Scientist: The target is Ldg3p from Candida: MKFFTAAATALLFSAQALAGITQYTLSIEADDERVNGKGITFKHEGAGINYAFVSDSSAKFSYDDESKHLFYPINSQISYNLGTEGDIVQFSVTTPSSVEIGDDGALKFEGSDELFAAVSINDPYHYSDKDFAIIVKGKNHAIPIKLVAKKA

The starting minibinder is: GEPSPAERALIIRVARRSVPAFRRRFPQFRSMPDDRLVNYLYELAAPDLEARGIPLTAEGAERYFARVQ

Predicted starting complex, target first:
Amino acid sequence: MKFFTAAATALLFSAQALAGITQYTLSIEADDERVNGKGITFKHEGAGINYAFVSDSSAKFSYDDESKHLFYPINSQISYNLGTEGDIVQFSVTTPSSVEIGDDGALKFEGSDELFAAVSINDPYHYSDKDFAIIVKGKNHAIPIKLVAKKA
Amino acid sequence: GEPSPAERALIIRVARRSVPAFRRRFPQFRSMPDDRLVNYLYELAAPDLEARGIPLTAEGAERYFARVQ
Repeated sequence: MKFFTAAATALLFSAQALAGITQYTLSIEADDERVNGKGITFKHEGAGINYAFVSDSSAKFSYDDESKHLFYPINSQISYNLGTEGDIVQFSVTTPSSVEIGDDGALKFEGSDELFAAVSINDPYHYSDKDFAIIVKGKNHAIPIKLVAKKA
Repeated sequence: GEPSPAERALIIRVARRSVPAFRRRFPQFRSMPDDRLVNYLYELAAPDLEARGIPLTAEGAERYFARVQ
């Protein structure tokens, strides 16, 4: 991003460090080798909505252990918060969902570590025609996965 | 690159039209004054459009904000 100002970036980075926020990457545990050991990123679906996708490496997410919110800060005003839209896991400008990260890094969303990777979820920009999105319910051909958070 | 003055004005115009729908969709913004929310929407959209290869045109901006219409 060529137009992001250094001041906004520096404030976001500094605020993150001073808040005592722990940074995590997310890795996939799965029996299926197409996704096992891969990371989690997000892709823009418009209007501050970003669906979670499998990626070769993970974005660095911030976690607040008091609120139980996992998020990705953009600047002093904007963060993408972990949540869902329908069954689709997202990092969006929505009200954050709570998530538990255990001592072993096991991530539980609403009390469950059961998530899925799926293609063809009909996302607006059609990334899921080729890439695996993350969803909270099994459907035909969805790959069962677990997420493990690793301190960055 | 940074949006030109014309590109900035275009994105702001589309963002302003999207304010009522954005407030309905995202409750945390319901009390934010219009001008502040428009600026927030510009700051959200401009780098996304640039970095993700979405054209800085009326069509591109309208597609980006269409999710809340």

All structures and binding effects discussed here are computed predictions, not measurements.

What does V68->L do in the binder's third helix?

Colleague: Predicted affinity is far higher. V68 only grazes the target's A47, whereas the longer leucine rests against it. That reach seems to outweigh lost contacts from binder F29 and I54 to target V93 and Y125. This variant becomes the parent sequence.

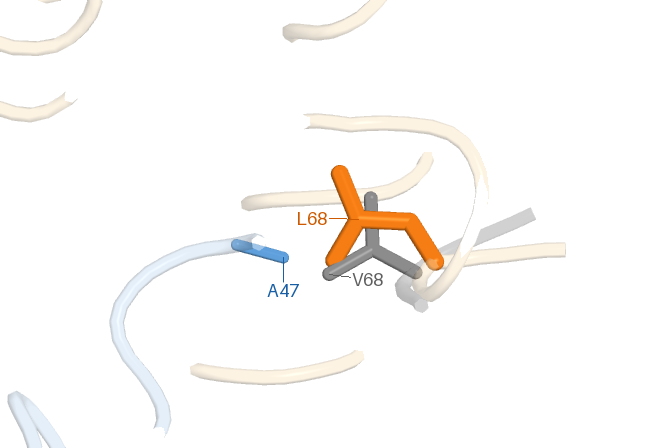
V68->L beside target A47, with the old side chain gray, the new one orange and target residues blue. Only one of the repeated predictions is pictured each time, with dashes for its possible hydrogen bonds; the description keeps to bonds found in a majority of the models.

Scientist: And E43->Q, in the second helix?

Colleague: It scores level with the parent sequence, so E43 stays. Glutamate brushes the target's I78, while the neutral amide hydrogen-bonds to target N75. Binder R67 loses its packing against target A47, which may cancel any gain.

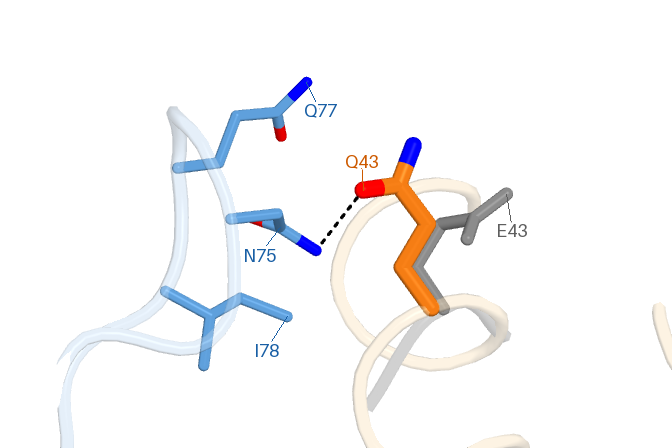
E43->Q with target N75, Q77 and I78.

Scientist: What about Y64->A, in the third helix?

Colleague: That scores far below the parent sequence. Tyrosine lies against target G46 and A47, shares a backbone-to-backbone hydrogen bond with A47 and bonds to the backbone of G48. Alanine hardly reaches A47. Such small target residues leave their backbone exposed, and covering it probably takes a large side chain.

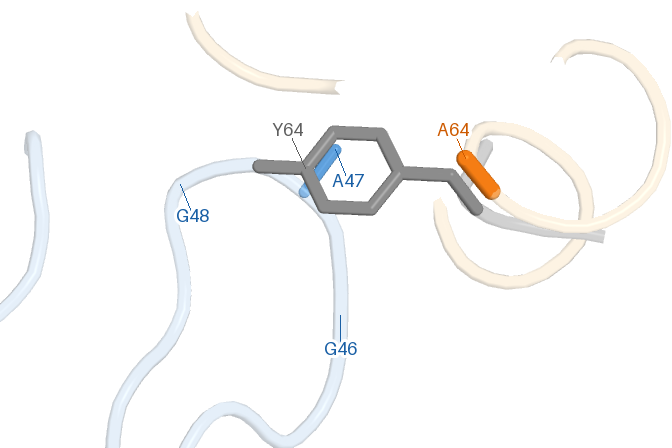
Y64->A with target G46, A47 and G48.

Scientist: How does F26->W fare, in the loop after the first helix?

Colleague: Predicted affinity is far lower. Phenylalanine nestles against the target's I49, V93 and T94. Tryptophan may be too bulky for that spot, but the variant has no reliably predicted placement, so its contacts are unknown.

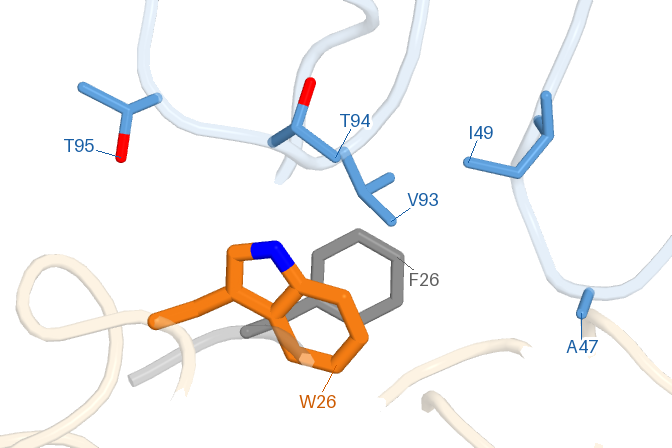
F26->W with target A47, I49, V93, T94 and T95.

Scientist: Back in the third helix, what about Y64->N?

Colleague: It falls far below the parent sequence. Its position on the target is uncertain, leaving no contacts to compare. Along with the alanine result, this suggests that a small side chain, even a polar one, cannot replace the ring over target G46 and A47.

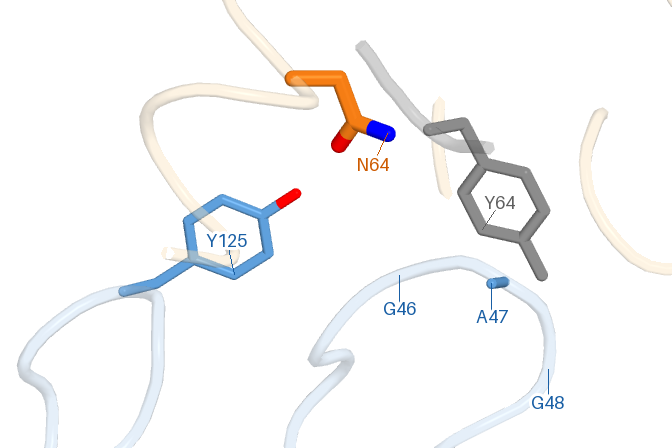
Y64->N overlaid on the parent sequence's pose, with target G46, A47, G48 and Y125.

Scientist: And Q28->F, in the binder's loop?

Colleague: Predicted affinity is much lower. Glutamine hydrogen-bonds to the backbone of target V93, which a phenylalanine side chain cannot do. That is a plausible cause, though there is no trustworthy structure of this complex to check it against.

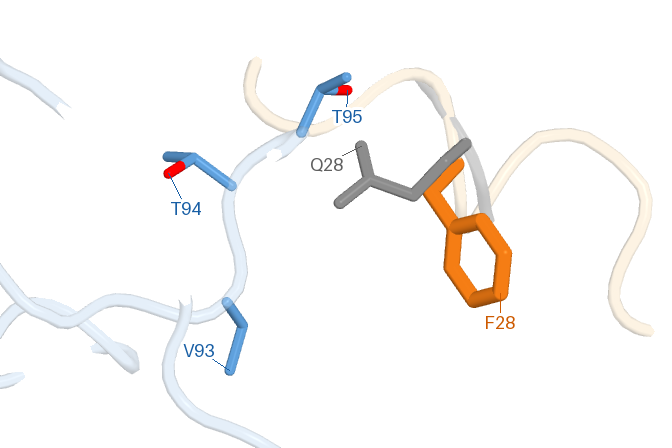
Q28->F overlaid on the parent sequence's pose, with target V93, T94 and T95.

Scientist: What happens with L44->V, in the second helix?

Colleague: The variant scores far below the parent sequence. Leucine spans the target's G48, I78 and V93, while valine keeps only I78. Both are hydrophobic, but valine is apparently too short to bridge the patch.

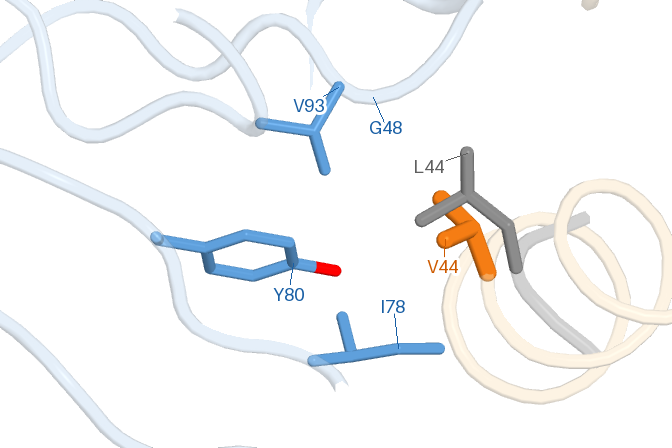
L44->V with target G48, I78, Y80 and V93.

Scientist: And P47->V, a turn further along?

Colleague: This one scores far above the parent sequence and takes its place. Proline has no lasting contact with the target, whereas valine packs against target I74. Binder Q28 also gains contact with target T94. The added hydrophobic burial probably helps, and removing a proline may steady the helix.

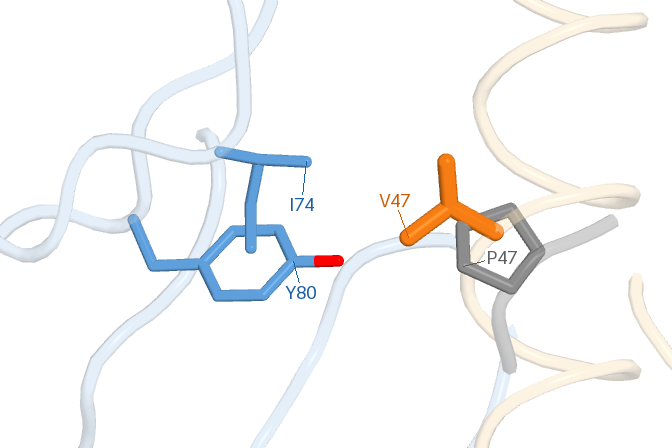
P47->V with target I74 and Y80.

Scientist: What does L68->M do, near the binder's C-terminus?

Colleague: Predicted affinity is essentially unchanged, and L68 stays. Both side chains sit against target A47, so either seems long enough. Binder contacts around target H44 rearrange without a net benefit.

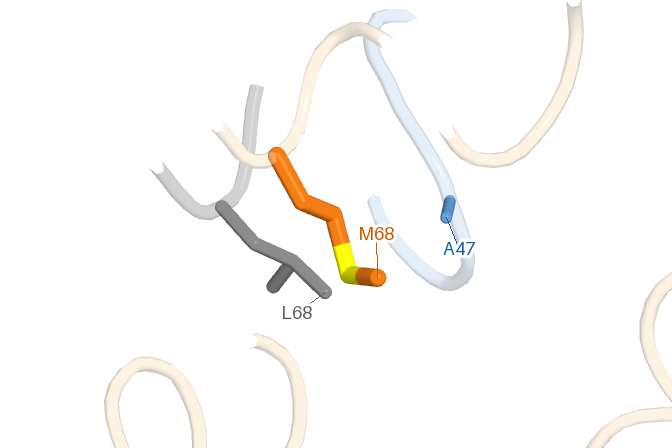
L68->M with target A47.

Scientist: How about A51->T, in the second helix?

Colleague: It roughly ties with the parent sequence, which keeps A51. Alanine and threonine both lean on the target's H44, and the added hydroxyl finds no hydrogen bond across the interface.

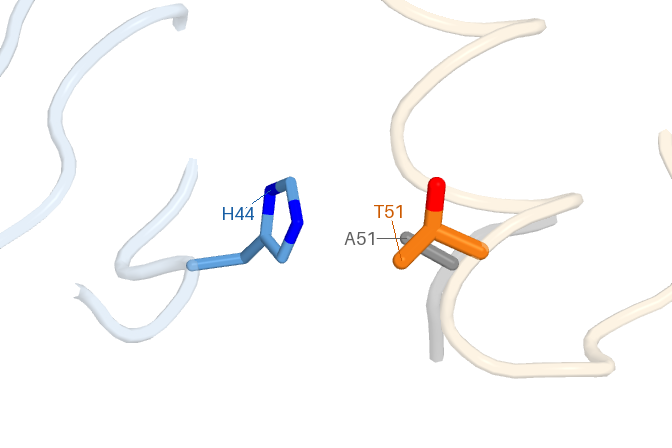
A51->T with target H44.

Scientist: And Q28->Y, in the loop?

Colleague: Predicted affinity is lower. Glutamine here touches target T94 and hydrogen-bonds to T95 and the V93 backbone. Tyrosine trades all that for packing against target T95 and P96. As with phenylalanine, a ring seems a poor substitute for the amide's hydrogen bonding.

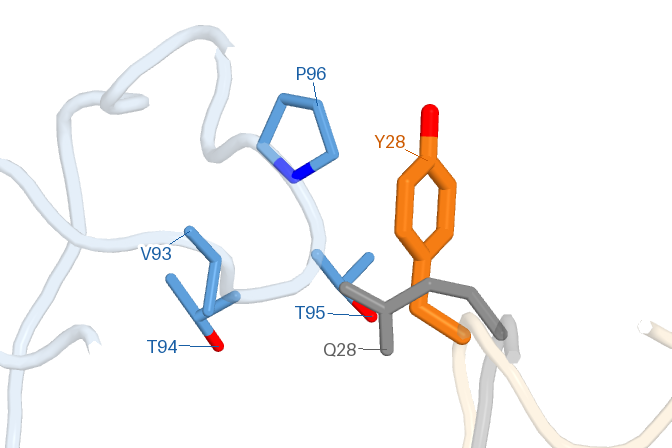
Q28->Y with target V93, T94, T95 and P96.

Scientist: What about reversing a charge in the third helix, with R67->E?

Colleague: Predicted affinity is higher, and the swap joins the parent sequence. Arginine touches target G46 and bonds to the E45 backbone. Glutamate keeps G46, packs against target Y125, and hydrogen-bonds to H44, Y125 and the A47 backbone. Those target groups can all donate hydrogen bonds, which likely suits a carboxylate. Binder R52 also replaces D48 as a partner of target H44.

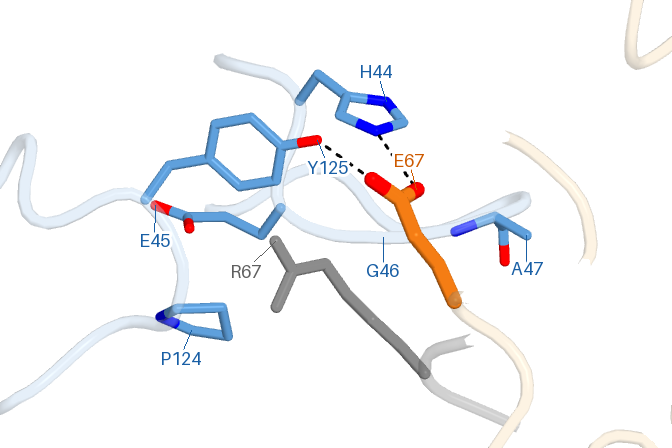
R67->E with target H44, E45, G46, A47, P124 and Y125.

Scientist: How does L44->M do, in the second helix?

Colleague: It scores below the parent sequence. Methionine retains target G48 and I78 but loses V93, as valine does. Length alone seems insufficient, and leucine's branched tip may be what reaches all three.

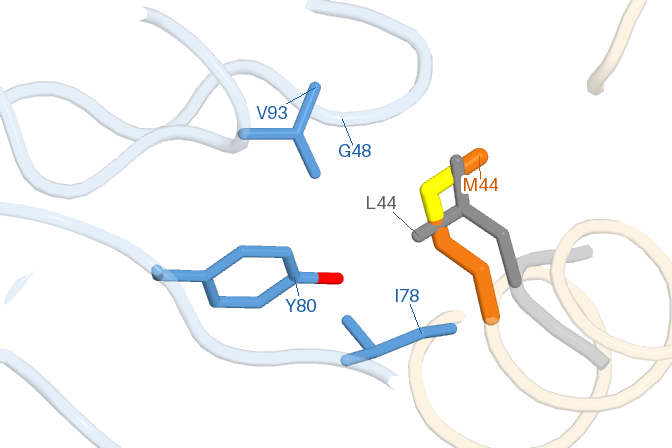
L44->M with target G48, I78, Y80 and V93.

Scientist: And F29->M, in the loop?

Colleague: There is no real change in predicted affinity, so F29 remains. Methionine settles against target V93, which phenylalanine only skims. However, binder L44 loses its own contact with V93, so the effects may offset each other.

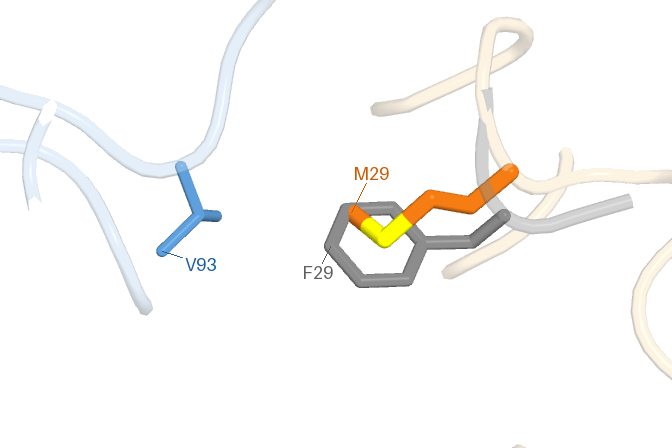
F29->M with target V93.

Scientist: What about F26->I, in the same loop?

Colleague: That gives lower predicted affinity. Isoleucine holds on to target V93 and T94 but misses I49. Given the tryptophan result, phenylalanine appears to have the size and shape this site prefers.

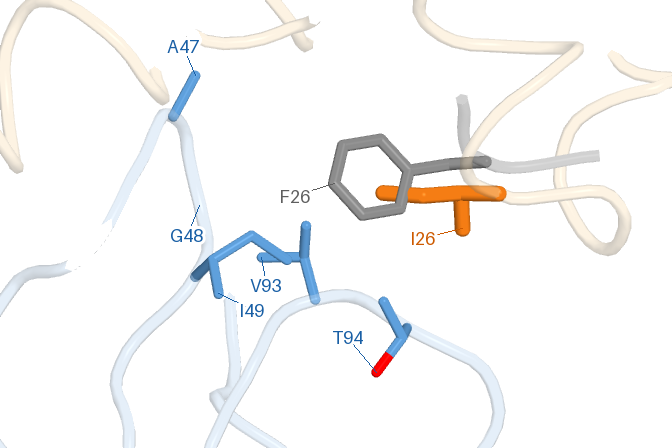
F26->I with target A47, G48, I49, V93 and T94.

Scientist: And Y40->Q, in the second helix?

Colleague: It scores on a par with the parent sequence, and Y40 is kept. Tyrosine lies against target Q77 and I78, while glutamine keeps Q77 and hydrogen-bonds to N75. Binder L44 loses packing as F26, F29 and R36 gain some, perhaps an even exchange.

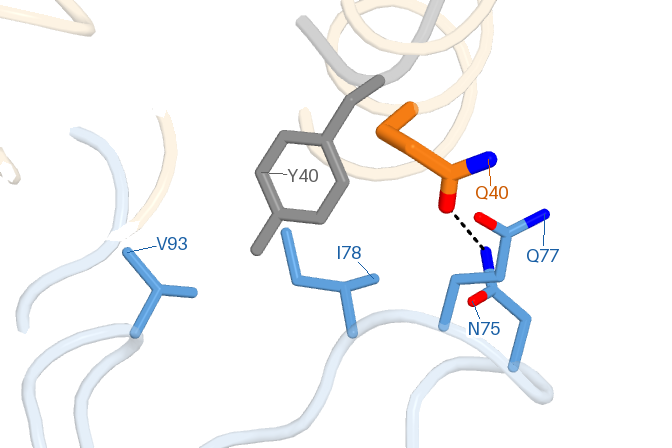
Y40->Q with target N75, Q77, I78 and V93.

Scientist: Which variant is best overall?

Colleague: The one carrying V68->L/P47->V/R67->E, which scores far above the start and has a confidently predicted interface. Its sequence is: GEPSPAERALIIRVARRSVPAFRRRFPQFRSMPDDRLVNYLYELAAVDLEARGIPLTAEGAERYFAELQ

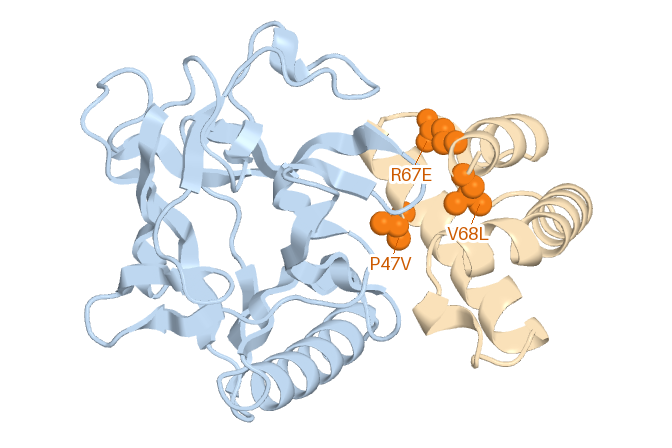
The whole final complex, with the target pale blue, the binder pale orange and the side chains from V68->L/P47->V/R67->E as orange spheres.

Scientist: So what does this target want from a binder?

Colleague: The predictions favor closely fitted hydrophobic side chains: F26 on target I49, V93 and T94, L44 across target G48, I78 and V93, and V47 on target I74. Around the target's A47 and G48, they favor the large ring of Y64, with leucine or methionine at binder position 68 reaching A47.

Among polar contacts, they favor Q28 bonding to the target's V93 backbone and E67 bonding to its H44, Y125 and A47 backbone. Binder R25 forms a salt bridge with target E85, and binder R52 bonds to target H44 and Y125, though no swap tests either.

Binder positions 29, 40, 43 and 51 each tolerate the one swap tried. The predictions argue against shrinking Y64, putting an aromatic ring at 28 or keeping proline at 47, and against replacing F26 or L44 with hydrophobic residues of a different shape.